The target was an AlpA family phage regulatory protein from Enterobacterales. Its site lay mainly along a helix near the C-terminus, and the binder was an antibody Fv.

Target sequence: MKAQNHSLSALPTTGMIRPKNLALLLGISESTIWRKVKNGTLPRPIKLSERVSAFDAIEINHWLVECRGETL

Starting design: VH: EVQLLESGGGLVQPGGSLRLSCAASGFTFRLYAMSWVRQAPGKGLEWVSTIRAFRGKPYDAESVKGRFTISRDNSKNTLYLQMNSLRAEDTAVYYCAKEMVDIERLRPLGGLDPWGQGTLVTVSS VL: QSALTQPRSVSGSPGQSVTISCTGTRSDVRNLDYVSWYQQHPGKAPKVIIYDDSKRPSGVPDRFSGSKSGNTASLTISGLQAEDEADYYCSARVNNEYLFGGGTKVTVL

The two are predicted to dock like this:
């Protein structure tokens, strides 16, 4: 069950997305995720604790809609 | 209830300045692109300016570029339009409006909903 | 001149259908995309009645229908009623710009 769903082809619509999973879903490196956060092109993550950050899925989905108007 | 309420309209002389505000409530303001659309008395609708969500990139109609500046303050759920170097042809009711989006399908919808009730700007000597 | 051309007025009797055309006039608009239609009664703000070419918001009667082909969009009001007497504007989106038609006055005879 979970092994067959290893390809995260669908972006979560609610909840939190860890940076590693977001990188996988977007098809980019985790270092690229952090570079985009730093330069303001990706929404900032929420600090859940001192060592845990995650992205709000709702914000990421809205951001993707904005990006699709700019790409191609 | 999603609501948009414009304010700041009034009478101003040519060459003057005015700042419009649009107070938003009933939705998560920071997630949506917002637009200003105006309507001169007895005339049709004219797009003025749009500000994107997130990075807040502005887009202006050619007729107002360099004179008007759209901005937003997400902490106050407020959209602004700074209007400088006003001309008689800028006389209009100014509406703010929210862009529609289909989040489940990750696509824009092309429509503006809702609209505020508008605020009148009159530019005359 | 408006970037989208609409007839200045159309009229019909109660129960009839009227159709409003909306045609792109700019050379950079070979196809209309993300067409929306707005109804405006005198003294009121515009209200979206069609978005995404042909979809109706909740609360808009199904006698309003929209369609699009190439550089032309159409709004049809079937079963025309007195409250449909208003101004109607088409709109399309080109990148991050909104284009509006000049508006059409619908008169119910």
């Amino acid at each position: 069950m979970k092994a067959q769903n290893h390809s995260l082809s669908a972006l979560p619509t609610t909840g939190m997305i860890r940076p590693k999973n977001l990188a996988l879903l977007l098809g980019i490196s985790e270092s690229t995720i952090w570079r985009k956060v730093k330069n303001g092109t990706l929404p900032r993550p929420i600090k859940l604790s001192e060592r845990v950050s995650a992205f709000d899925a709702i914000e990421i989905n809205h951001w993707l809609v904005e990006c699709r108007g700019e790409t191609l | 209830e999603v609501q948009l309420l414009e304010s700041g309209g009034g009478l101003v002389q040519p060459g003057g300045s005015l700042r419009l505000s649009c107070a938003a409530s009933g939705f998560t303001f920071r997630l949506y692109a917002m637009s200003w659309v105006r309507q001169a008395p007895g005339k049709g609708l004219e797009w003025v300016s749009t500000i994107r969500a997130f990075r807040g990139k502005p887009y202006d109609a050619e007729s107002v570029k360099g004179r008007f500046t759209i901005s937003r303050d997400n902490s106050k759920n407020t959209l602004y339009l700074q209007m400088n170097s006003l001309r008689a042809e800028d006389t209009a009711v100014y509406y703010c409006a929210k862009e529609m989006v289909d989040i489940e399908r990750l696509r824009p919808l092309g429509g503006l909903d809702p609209w505020g009730q508008g605020t009148l700007v009159t530019v005359s000597s | 001149q408006s970037a989208l051309t609409q007839p200045r007025s159309v009229s019909g009797s109660p129960g009839q259908s009227v159709t409003i055309s909306c045609t792109g006039t700019r050379s950079d608009v070979r196809n209309l995309d993300y067409v929306s239609w707005y109804q405006q009664h005198p003294g009121k703000a515009p209200k979206v009645i069609i978005y995404d070419d042909s979809k109706r918001p909740s609360g808009v009667p199904d006698r309003f229908s929209g369609s699009k082909s190439g550089n032309t969009a159409s709004l049809t009001i079937s079963g025309l009623q007195a409250e449909d007497e208003a101004d109607y504007y088409c709109s399309a989106r080109v990148n991050n710009e909104y284009l509006f038609g000049g508006g059409t006055k619908v008169t119910v005879l």

Numbering runs sequentially along each chain; antibody residues carry VH or VL, and all others are the target's. At the start, the VH loops covered E59, N61, H62, W63, V65 and E66 on the helix, and T41 and P43 in a nearby loop. Every structure and effect on binding described here was computed, not measured.

## Step 1: VH 31, 52 and 59

VH L31→I altered a leucine lying against E59 and H62, VH R52→G removed a salt bridge to E66, and VH Y59→F changed a residue without steady contact. The variant ranked lower and could not be placed reliably, leaving the cause unclear.

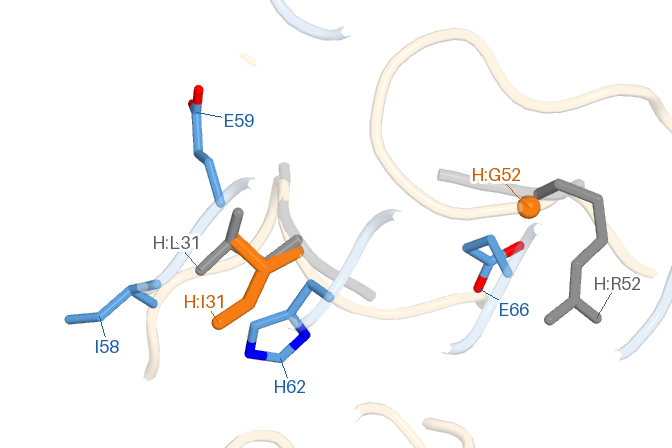
VH L31→I and VH R52→G overlaid on the earlier pose near I58, E59, H62 and E66, with old side chains gray, new ones orange and target residues blue. In every panel, a dashed line is a polar contact in that particular model; some don't hold up in repeat predictions, and the text doesn't count them.

## Step 2: VH 30 and VL 95

VH R30→Y replaced an arginine salt-bridged to E59, and VL N95→R an asparagine with no lasting contact. Predicted affinity rose, making this the running best. The tyrosine lay against E59 and hydrogen-bonded to it, plausibly a good substitute for the charge pair. VL R95 grazed L72, VL Y34 settled against L72, and VH R105 gained a backbone hydrogen bond to R68, although VH R55 left T41.

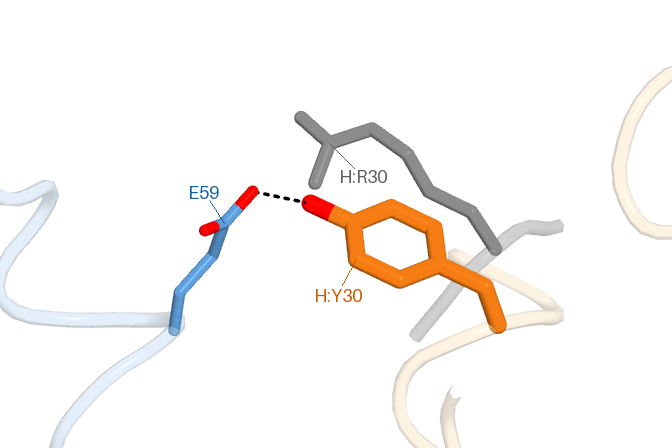
VH R30→Y beside E59.

## Step 3: VH 53 and 107, VL 34

VH A53→N changed a residue touching E66, VH R107→F one brushing V65, and VL Y34→W one resting on L72. Together they were predicted to be harmless but no help, and were not kept. Tryptophan preserved the L72 contact, while new backbone hydrogen bonds to E66 may have offset one lost at R68.

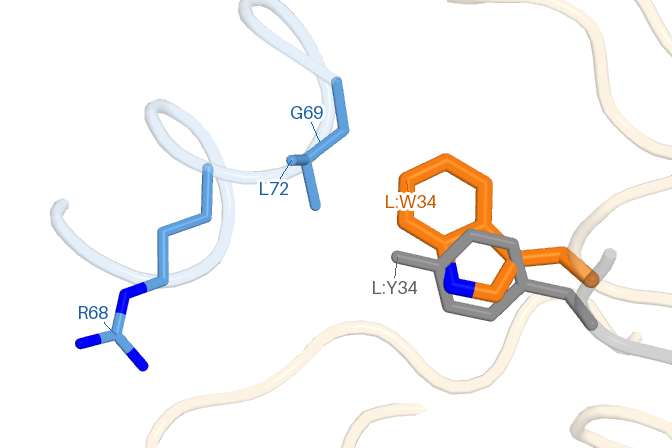
VL Y34→W with R68, G69 and L72.

## Step 4: VH 55 and 111, VL 33

VH R55→L replaced an arginine that just reached G40; VH G111→A and VL D33→N changed residues without steady contacts. The variant was superior by the score and became the running best. The mutated positions gained no contacts, but VH P108 now pressed on V65, suggesting an indirect effect on CDR-H3.

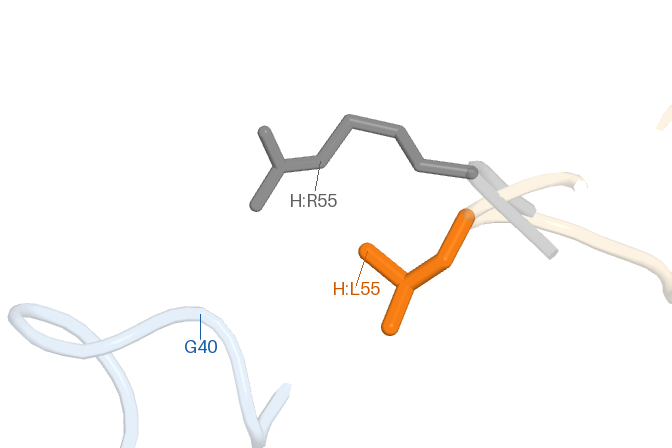
VH R55→L near G40.

## Step 5: VH 53, 55 and 107

VH A53→I enlarged a residue against E66, while VH L55→Y and VH R107→T changed residues skimming G40 and V65, respectively. This combination was predicted to diminish binding. Yet the tyrosine covered G40 and T41, and the isoleucine made a backbone hydrogen bond to E66, so the contacts did not explain the loss.

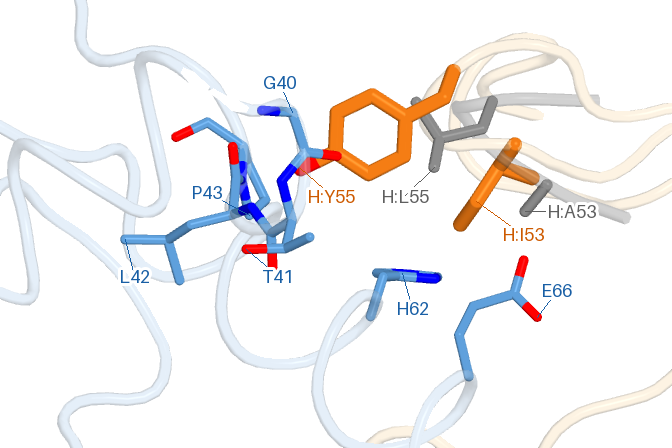
VH L55→Y and VH A53→I near G40, T41, P43 and E66.

## Step 6: VH 52, 101 and 103

VH R52→H replaced the salt-bridge partner of E66, VH V101→T a valine on V65, and VH I103→R an isoleucine on N61 and H62. Predicted affinity fell sharply, and no dependable pose emerged. Putting polar or charged groups at two hydrophobic contacts may have been costly.

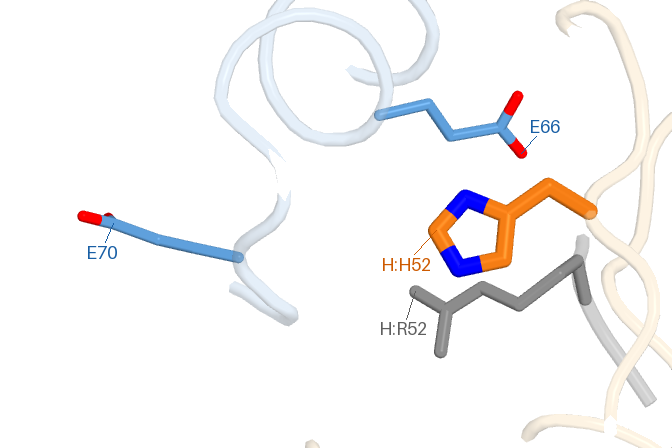
VH R52→H with E66 and E70.

## Step 7: VH 52 and 103, VL 93

VH R52→H, opposite E66, now came with VH I103→S, at the contact with N61 and H62, and VL R93→Y, where arginine grazed G69. The variant ranked far lower, with an uncertain binding mode. Serine was perhaps too small and polar, though the histidine shared with step 6 was also suspect.

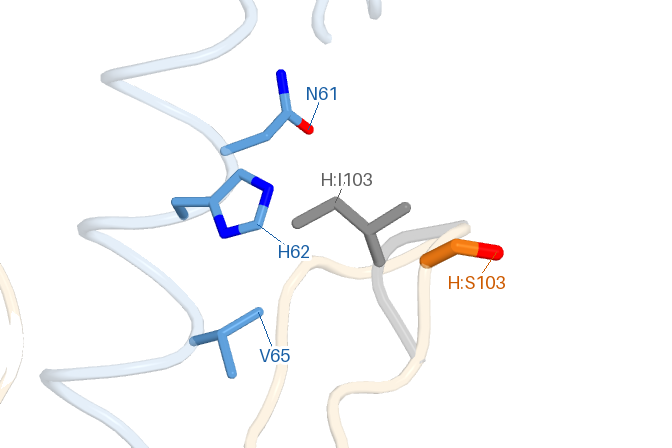
VH I103→S overlaid on the earlier pose near N61, H62 and V65.

## Step 8: VH 31, 55 and 103

VH L31→S and VH I103→T changed two side chains lying on H62, and VH L55→T one lightly touching G40. The result was far inferior by the score and gave no trustworthy model. Loss of nonpolar cover around H62 was a likely cause.

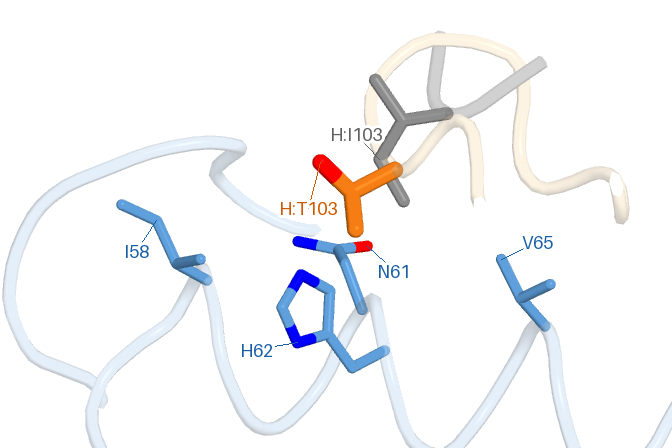
VH I103→T with I58, N61, H62 and V65.

## Step 9: VH 52 and 103, VL 57

VH R52→Q removed the charge paired with E66, VH I103→L reshaped the side chain on N61 and H62, and VL P57→L lay outside the interface. The set was predicted to boost binding and was carried forward.

The glutamine rested on E66 and hydrogen-bonded to E70, while VH L103 kept H62. VH A53 and VH F54 gained backbone hydrogen bonds to E66, VH L31 reached I58, and VH E99 no longer sat near the like-charged E66. These changes apparently outweighed the lost salt bridge.

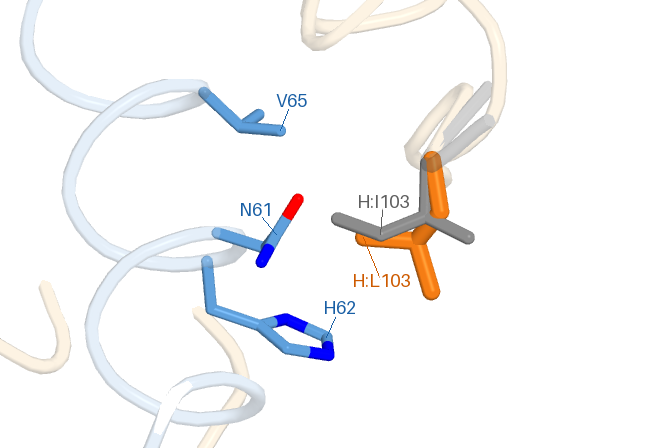
VH I103→L beside N61, H62 and V65.

## Step 10: VL 30 and 96

VL R30→G removed a side chain with no stable contact, and VL N96→G one hydrogen-bonded to E70. The variant ranked higher and became the running best. VL G96 only brushed G69 and L72, but VL R93 gained a hydrogen bond to the G69 backbone and VH R107 met L72. Glycine may have made room for the target's tail.

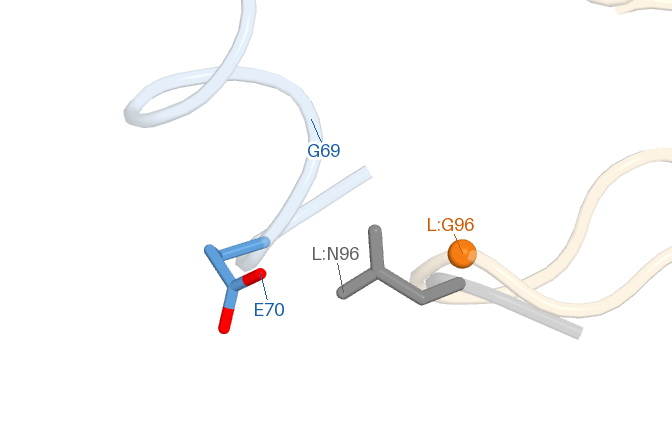
VL N96→G near G69 and E70.

## Step 11: VH 32, 33 and 108

VH Y32→N replaced a ring on H62, VH A33→K an alanine grazing E66, and VH P108→M a proline on V65 and G69. They were predicted to be very harmful. Asparagine and methionine made only glancing contacts, and lysine formed no salt bridge. The two rings had probably supplied a close fit that their replacements could not.

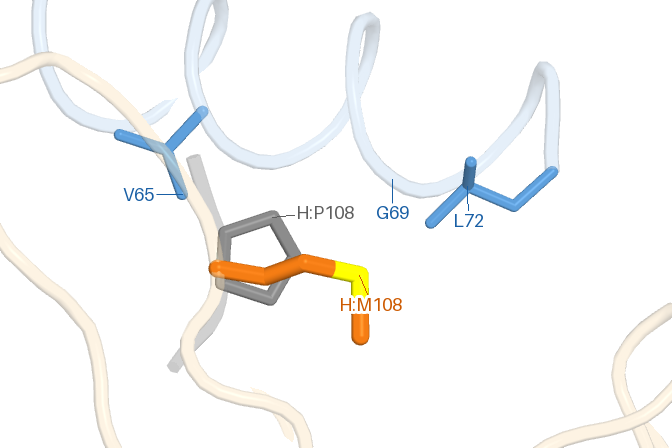
VH P108→M with V65, G69 and L72.

## Step 12: VH 31 and VL 93

VH L31→H changed the leucine spanning I58, E59 and H62, and VL R93→H the arginine bonded to the G69 backbone. Predicted affinity fell steeply, and the complex could not be modelled with confidence. Histidine may have lacked both leucine's nonpolar fit and arginine's reach.

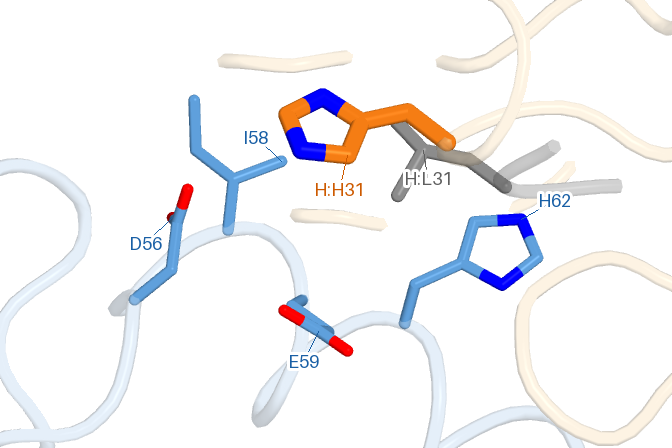
VH L31→H among D56, I58, E59 and H62.

## Step 13: VH 31 and 108

VH L31→T shortened the same leucine on I58, E59 and H62, while VH P108→Q replaced the proline on V65 and G69. This pair ranked far lower. Threonine held only H62, glutamine scarcely reached its neighbours, and the VL hydrogen bonds to G69 and L72 vanished. The polar replacements seemed to loosen both ends of the site.

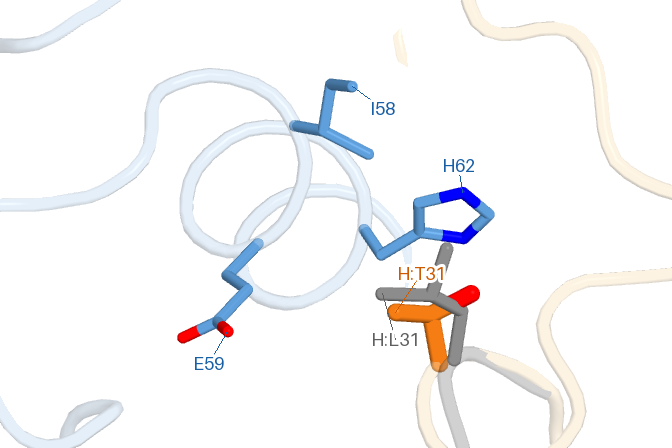
VH L31→T beside I58, E59 and H62.

## Step 14: VH 107 and VL 34

VH R107→L changed an arginine lying along R68 and L72, and VL Y34→W enlarged the ring on L72. The variant was greatly inferior by the score and had no reliable pose. Both positions had tolerated change in step 3, so either leucine fitted poorly or the region had since become less forgiving.

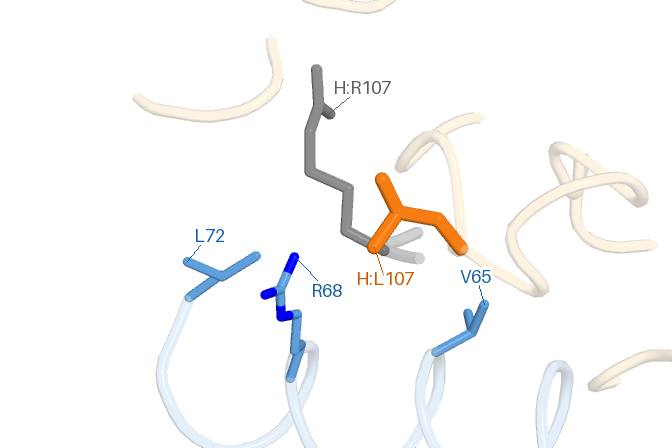
VH R107→L overlaid on the earlier pose near V65, R68 and L72.

## Step 15: VH 101, 103 and 105

VH V101→M altered the contact with V65, VH L103→N that with H62, and VH R105→K a residue with a backbone hydrogen bond to R68. They were predicted to diminish binding greatly. Methionine reached both H62 and V65, but asparagine merely skimmed H62 and lysine made no steady contact. Several contacts with G69 and L72 also went, suggesting that the loop had shifted.

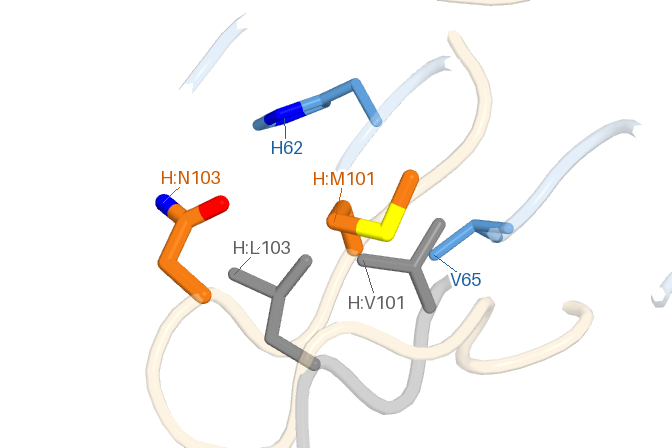
VH V101→M and VH L103→N with H62 and V65.

## Step 16: VH 106, VL 34 and 95

VH L106→F replaced a leucine across N61, L64 and V65, VL Y34→K the ring on L72, and VL R95→Q a residue bonded backbone to backbone with L72. Predicted affinity fell a long way. Phenylalanine retained only N61, perhaps being too bulky to sit as leucine had, and both VL positions lost hold of L72.

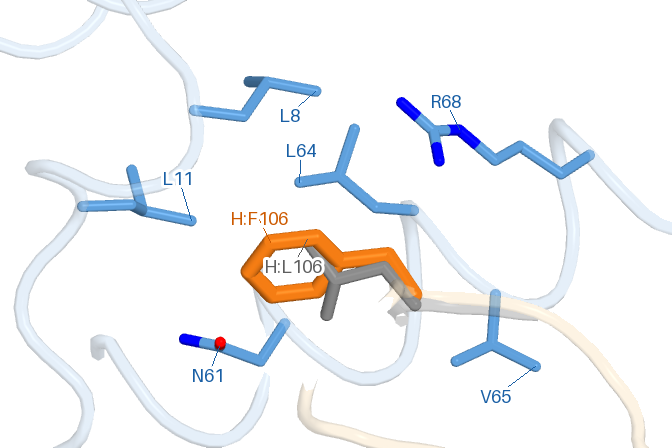
VH L106→F near L11, N61, L64, V65 and R68.

## The final design and what the target wants

The overall best came from step 10 and ranked far higher than the start, with a confidently predicted interface. It carried VH R30→Y, R52→Q, R55→L, I103→L and G111→A, plus VL R30→G, D33→N, P57→L, N95→R and N96→G.

Final design: VH: EVQLLESGGGLVQPGGSLRLSCAASGFTFYLYAMSWVRQAPGKGLEWVSTIQAFLGKPYDAESVKGRFTISRDNSKNTLYLQMNSLRAEDTAVYYCAKEMVDLERLRPLGALDPWGQGTLVTVSS VL: QSALTQPRSVSGSPGQSVTISCTGTRSDVGNLNYVSWYQQHPGKAPKVIIYDDSKRLSGVPDRFSGSKSGNTASLTISGLQAEDEADYYCSARVRGEYLFGGGTKVTVL

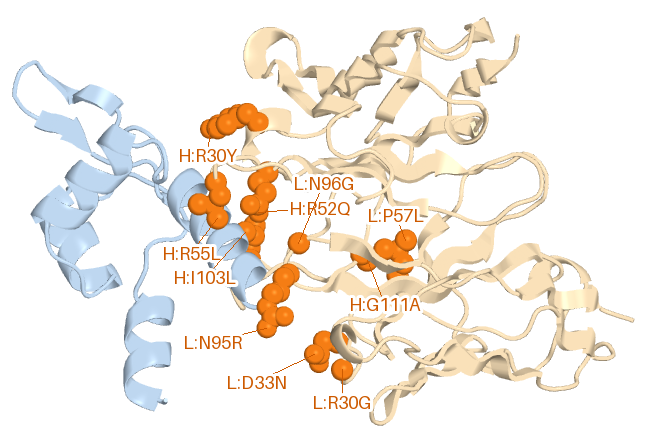
The final complex, with the target pale blue, the binder pale orange and side chains that differ from the start as orange spheres.

Because mutations always came in groups, the preference at each position is an inference. The predictions favor close, largely nonpolar cover of the helix around H62 and V65: leucine at VH 31, 103 and 106, aromatic rings at VH 32 and 54, valine at VH 101 and proline at VH 108.

For the target's glutamates, they favor neutral hydrogen-bond partners: VH Y30 for E59, VH Q52 and VH Y59 for E70, and the CDR-H2 backbone for E66. At the tail, they favor VL Y34, VL R93, the VL R95 backbone and VH R107 around G69 and L72, with glycine at VL 96.

The predictions argue against polar or charged replacements in the hydrophobic patch, especially at VH 31 and 103, against extra bulk at VH 106, and against changes that release L72.